Shaping a minibinder for a DUF1311 domain

A surface that mixes greasy and charged side chains asks two things of a binder: cover the hydrocarbon, and give any charge it shields from water a suitable partner. The site on this DUF1311 domain-containing protein is such a surface, with isoleucines and a methionine lying among arginines and acidic residues. All structures and changes in binding described here are predicted, and none is measured.

The target sequence: MQAEITLCLEEERARADARLNEVYAEAMTALRAMDAALSPEDRGAEMALRAAQRNWIIFRDTACEAEGYLMRGGSGETMVVVGCQARLTEARIADLEILTETR

The starting binder, 74 residues long: MTAQEKYVESYKKEVEKIEEKVKNGELNSKDKIGYAAKWNSEVFKLMAEYSDDKEYKYALDDVLDKLFHVLFGF

Predicted starting complex, target first:
């Protein structure tokens, strides 16, 4: 039962990760186009998004590790961590979609 | 070769070693986050110190991008 729930959550995280990669690539394309329209000294959108995504993945995993401590010493710690990661990834997808809408 | 160019080259070589470890299944999740956090912090400090050197910052950003792709796939 708990193993089945964990597998389900891992599938949800994997699905969210795949969607995140797609949306991230779209956002990168949009920001790269934005930079191309700027003079060289005003460019920085692509680099800023790369830095944000690097900080975000570190935040996701460390924040979810902390949330896992709610179940420290119990069999539910992995389930909490993976569920947290899936949840935060879905939220990140929504935020990145804002960048794909810029024209 | 400048000191900045040597730093970039040393990072590139380390990414290759890390990639081999990932392919061989030698890194767990904590190991990957440890590499990511350490390099992200080190590179941030270098970018702040050399804020006027766009080419150096771009090269550092590229190395971080390669590392994070190796560790996390993006």
């Amino acid at each position: 039962m708990q193993a089945e729930i964990t597998l389900c959550l891992e599938e949800e995280r994997a699905r969210a990760d795949a969607r995140l990669n797609e949306v991230y690539a779209e956002a990168m394309t949009a920001l790269r186009a934005m930079d191309a329209a700027l003079s060289p000294e005003d460019r920085g959108a692509e680099m800023a998004l790369r830095a944000a995504q690097r900080n975000w993945i570190i935040f996701r995993d460390t924040a979810c590790e902390a949330e896992g401590y709610l179940m420290r010493g119990g069999s539910g710690e992995t389930m909490v961590v993976v569920g947290c990661q899936a949840r935060l990834t879905e939220a990140r997808i929504a935020d990145l979609e804002i960048l794909t809408e810029t024209r | 070769m400048t000191a900045q160019e040597k730093y970039v080259e040393s990072y590139k070589k380390e990414v290759e070693k890390i990639e081999e470890k990932v392919k061989n299944g030698e890194l767990n999740s904590k190991d990957k986050i440890g590499y990511a956090a350490k390099w992200n912090s080190e590179v941030f400090k270098l970018m702040a110190e050399y804020s006027d050197d766009k080419e150096y910052k771009y090269a550092l950003d590229d190395v971080l991008d390669k590392l994070f792709h190796v560790l996390f796939g993006f």

At each step a script mutates the best design so far, called the baseline. Mutated positions always belong to the binder, which meets the target mainly through its second and third helices.

Step 1 changes I to V at position 33 and F to H at position 68. In helix 2, I33 rests against target D61, while F68 in helix 3 covers target R54, I57 and I58. The pair scores far below the baseline, and no reliable bound structure emerges. Polar histidine may be a poor cover for the isoleucines, though the mutations are not tested separately.

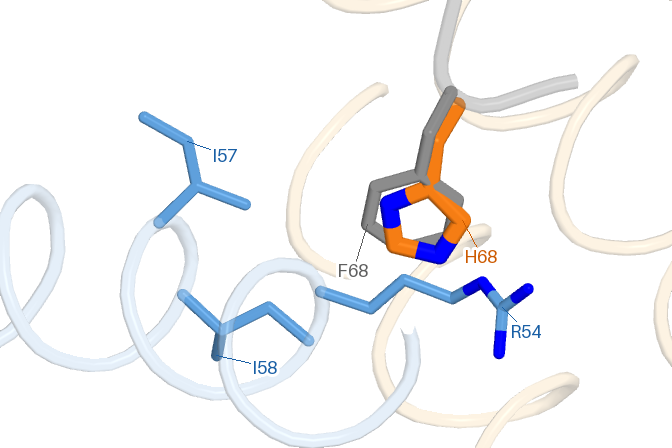
F to H at position 68, with the old side chain in gray, the new one in orange, and target R54, I57 and I58 in blue. Dashes in these pictures mark polar contacts in a single prediction; a bond that most other predictions lack is treated as absent in the text.

Step 2 makes three mutations: L to G at position 64, D to E at 65 and F to A at 68. L64 touches target R54, D65 touches target R50, and F68 lies on the isoleucine patch. Predicted binding is greatly reduced. The binder cannot be placed with confidence, plausibly because glycine and alanine remove much of its nonpolar surface.

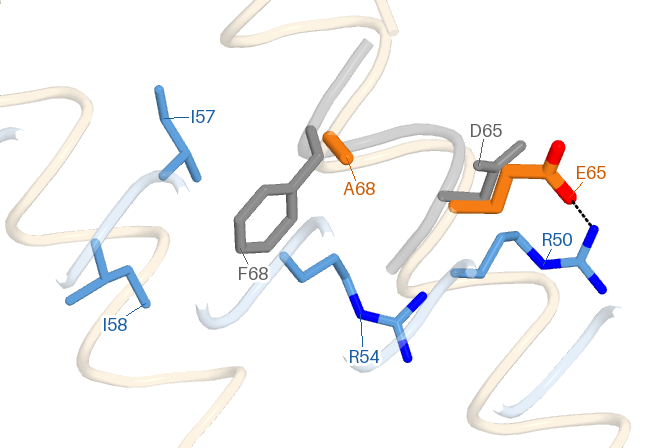
D to E at position 65 and F to A at 68, beside target R50, R54, I57 and I58.

Step 3 tries I to R at position 33, next to target D61, and K to L at 54, where the lysine hydrogen-bonds to the backbone of target P40. The calculation disfavors the pair. R33 keeps its neighbor and adds a salt bridge to target E65, while L54 finds no lasting partner. An exposed salt bridge may be worth too little to offset the other changes.

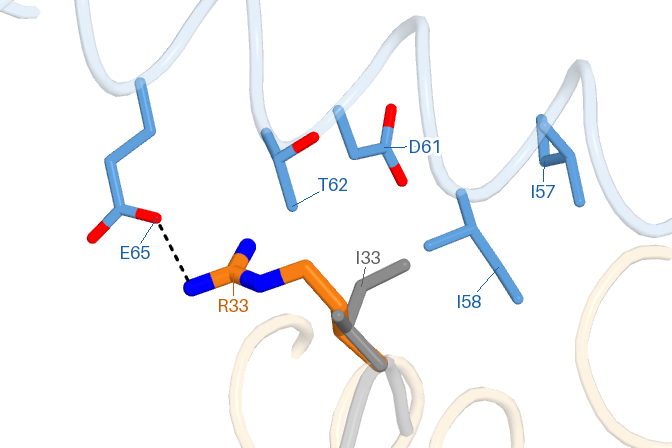
I to R at position 33, near target D61, T62 and E65.

Step 4 changes D to S at position 61 in helix 3. This aspartate touches target M47 and forms salt bridges with target R50 and R54. Predicted binding is improved, and S61 enters the baseline. Serine stays against M47 and hydrogen-bonds to both arginines, while binder D62 now pairs with R50 and binder D65 with R50 and R54. The smaller residue seems to let neighboring carboxylates take over the charge pairing.

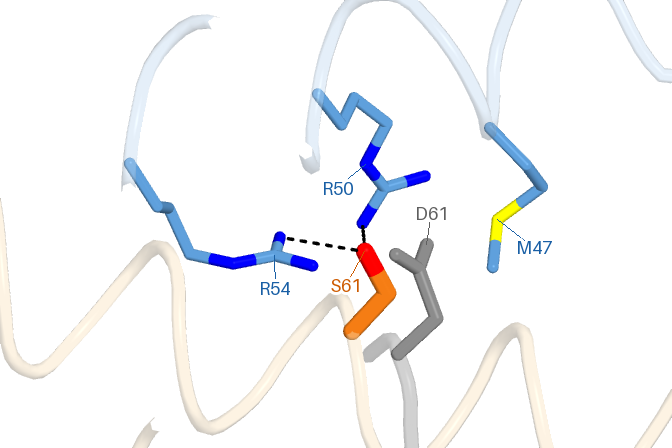
D to S at position 61, with target M47, R50 and R54.

Step 5 combines N to L at position 40, K to L at 57 and F to Y at 74. N40 hydrogen-bonds to target N55 and touches target I58, K57 grazes target M47, and the terminal F74 nestles among target D17, L20, I57 and R60. The set is predicted to be strongly deleterious and yields no trustworthy complex. Leucine's inability to replace the asparagine's hydrogen bond could contribute, as could the added hydroxyl at 74.

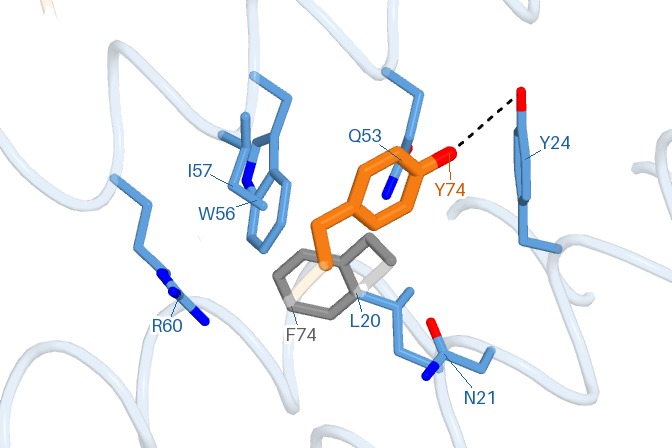
F to Y at position 74, among target residues including L20, I57 and R60.

Step 6 changes A to M at position 37 and F to H at 44, both in helix 2. A37 hardly reaches target I58, and F44 has no consistent contact. The variant scores above the baseline and replaces it. M37 now lies against I58, and H44 hydrogen-bonds to target R54. The gain may come from the longer nonpolar side chain, the new arginine partner, or both.

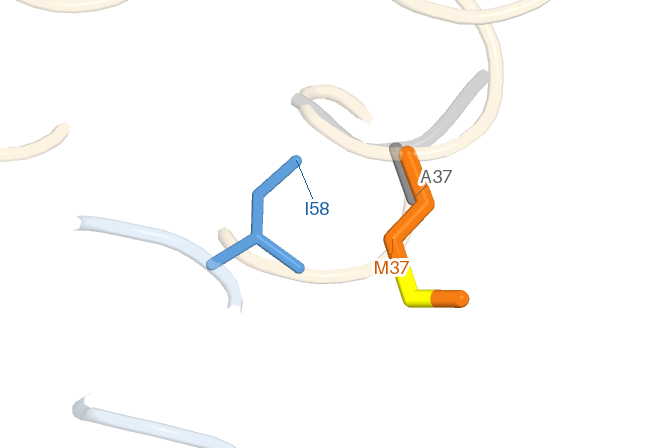
A to M at position 37, beside target I58.

Step 7 introduces Y to N at position 58 and F to Y at 68. Y58 leans on target M47, and F68 on target R54, I57 and I58. The calculation strongly disfavors this design. N58 only brushes M47, Y68 keeps the ring's neighbors, and binder H44 loses its bond to R54. Uncovering the methionine and putting a hydroxyl near the isoleucines are both plausible costs.

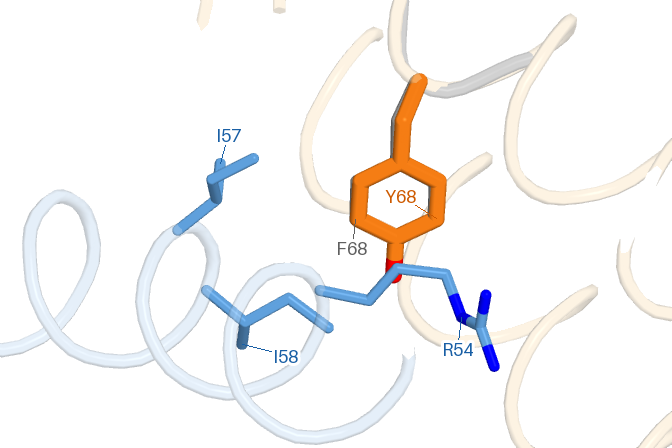
F to Y at position 68, with target R54, I57 and I58.

Step 8 changes I to V at position 33, W to M at 39 and K to A at 45. I33 sits against target D61 and T62, whereas the other two make no regular contact. The trio is predicted to be beneficial and is carried forward. V33 only skims those target residues, and M39 and A45 stay off the interface, so the contacts do not explain the gain. Valine's presence here does suggest that H68 was the main problem in step 1.

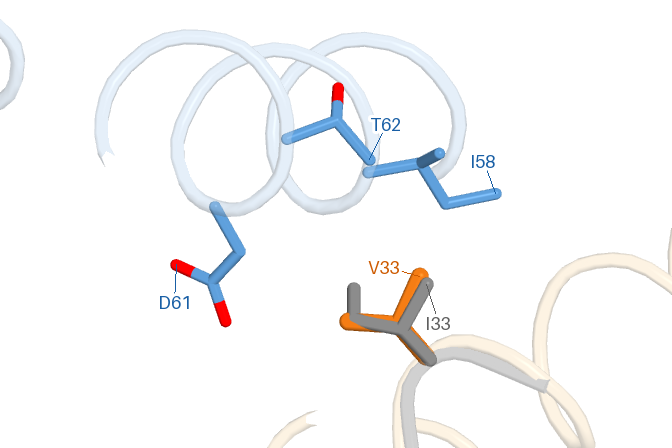
I to V at position 33, near target I58, D61 and T62.

Step 9 brings A to G at position 36, D to W at 62 and F to R at 72. A36 touches target I58, D62 pairs with target R50, and F72 covers target I57. Predicted binding is sharply reduced, with no dependable bound arrangement. Each mutation could hurt: glycine can loosen a helix, tryptophan cannot form the salt bridge, and arginine brings charge to a nonpolar contact.

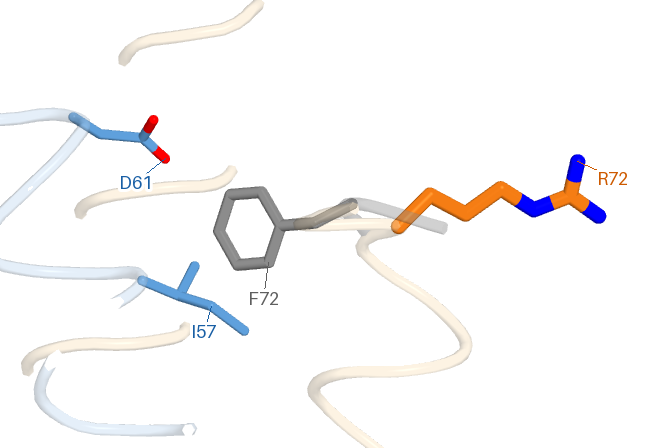
F to R at position 72, beside target I57 and D61.

Step 10 tests K to N at position 54 and K to I at 57. K54 bonds to the backbone of target P40, and K57 lightly touches target M47. The pair is predicted to be roughly neutral, and the baseline stays. N54 loses the bond, and the new isoleucine still only grazes M47, suggesting that neither lysine contributes much.

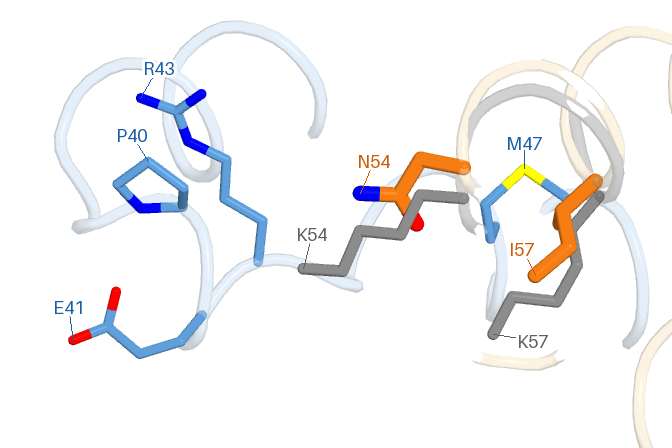
K to N at position 54 and K to I at 57, with target P40, E41, R43 and M47.

Step 11 changes D to V at position 62, a partner of target R50, and F to V at 68, over target R54, I57 and I58. The result scores far below the baseline. V62 loses touch with the target, and V68 no longer reaches I58. Binder N40 and H44 also lose their bonds to R54, and binder S61 its bond to R50, so the damage appears to spread through the polar network.

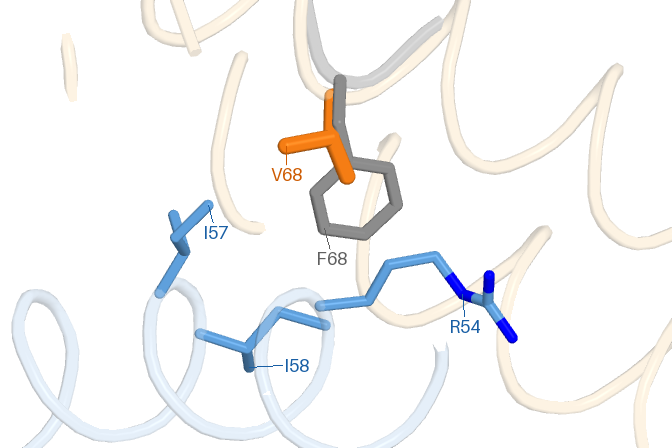
F to V at position 68, with target R54, I57 and I58.

Step 12 makes V to I at position 33 and S to V at 61. V33 skims target D61 and T62, while S61 touches target M47 and bonds to target R50 and R54. The calculation heavily disfavors the pair. I33 settles against target D61, V61 touches M47 and R50 without hydrogen bonding, and binder N40 loses its bond to target N55. Since earlier baselines carried I33, the missing serine hydroxyl is the likelier cause.

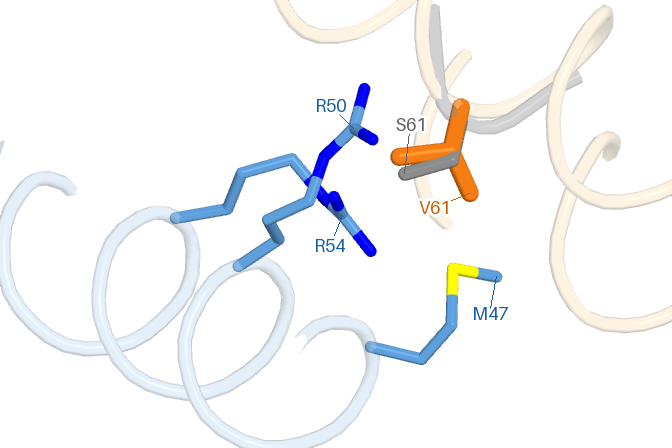
S to V at position 61, beside target M47, R50 and R54.

Step 13 changes F to L at position 68, on the isoleucine patch, and F to M at 74, among target D17, L20, I57 and R60. Predicted binding is reduced. L68 misses target I58, M74 trades target R60 for W56, and binder N40 and S61 lose their arginine hydrogen bonds. Both replacements are hydrophobic, so the size or flat shape of at least one ring probably matters.

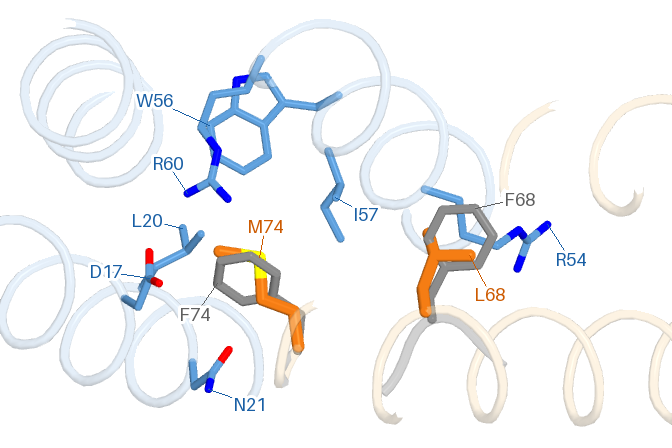
F to L at position 68 and F to M at 74, with target residues including L20, R54, W56 and I57.

Step 14 combines K to G at position 57, S to D at 61 and F to I at 74. K57 grazes target M47, S61 bonds to target R50 and R54, and F74 occupies its niche by target L20. The design scores well below the baseline. G57 stays marginal, and binder D61 regains its salt bridges, but binder N40 and H44 let go of R54 and I74 retains only target I57. Undoing step 4 and shrinking the terminal contact probably both contribute.

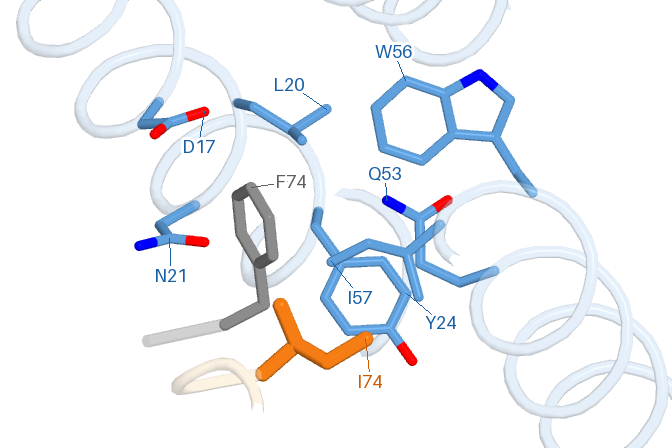
F to I at position 74, near target residues including D17, L20 and I57.

Step 15 changes L to V at position 64, which lies against target R54. Predicted binding is essentially unchanged, and the baseline keeps leucine. V64 still touches R54, which gains a contact with binder N40 and loses its bond to binder H44. A smaller aliphatic residue seems sufficient here, and the histidine bond may be dispensable.

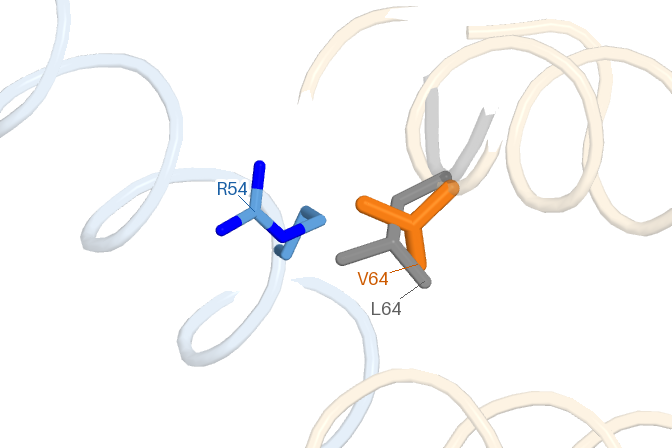
L to V at position 64, beside target R54.

Step 16 tries V to T at position 33, F to Y at 68 and G to I at 73. V33 skims target D61 and T62, F68 covers the isoleucine patch, and the backbone of G73 bonds to target N21. The set is predicted to be highly deleterious. T33 meets target I58, and Y68 keeps the ring's contacts. I73 touches target D17 in place of the N21 bond, while binder F74 slips away from target D17 and R60. A bulky residue may distort the terminal loop, although Y68, shared with step 7, is also suspect.

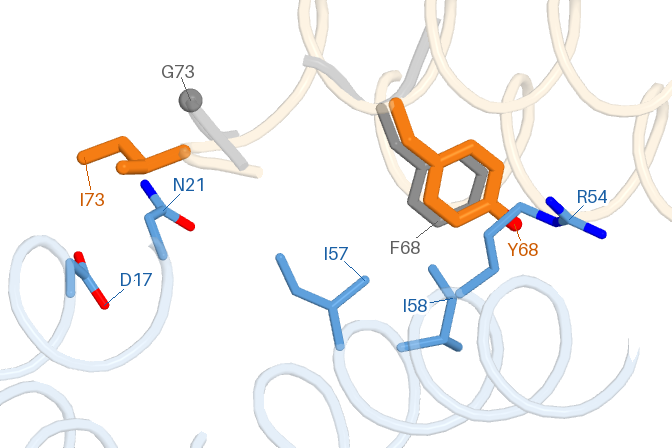
F to Y at position 68 and G to I at 73, with target D17, N21, R54, I57 and I58.

The best design is the baseline from step 8, carrying V33, M37, M39, H44, A45 and S61. Its predicted binding is greatly improved over the start, and its interface is modelled with confidence.

Its sequence: MTAQEKYVESYKKEVEKIEEKVKNGELNSKDKVGYAMKMNSEVHALMAEYSDDKEYKYALSDVLDKLFHVLFGF

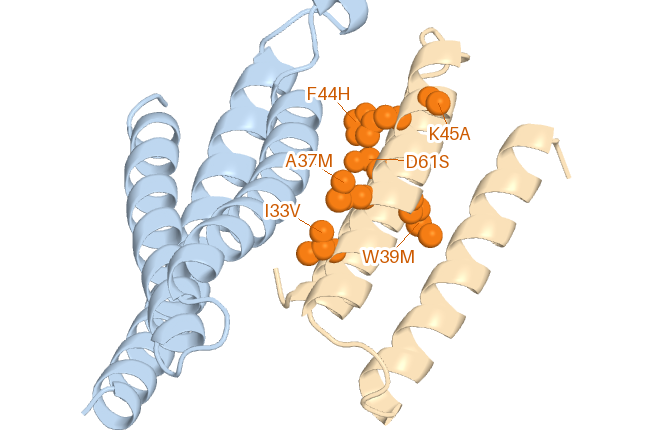
The final complex, with the target in pale blue, the binder in pale orange, and side chains that differ from the start as orange spheres.

The predictions favor a binder that covers target I57 and I58 with nonpolar side chains: F68 and F72 from helix 3, A36 and M37 from helix 2, and the terminal F74 reaching toward target L20. Binder Y58 does similar work on target M47. Every variant that replaces F68 or F74 scores lower, though always alongside other mutations.

Around target R50 and R54, the calculation prefers a small hydrogen-bonding serine at binder position 61, the only improvement traced to a single mutation, with D62 and D65 supplying negative charge. Binder N40, H44 and the G73 backbone add hydrogen bonds, while positions 54, 57 and 64 tolerate some change. The predictions argue against smaller or more polar substitutes for the interface phenylalanines, hydrophobic residues at 61 or 62, and assuming that a direct salt bridge is always the better contact.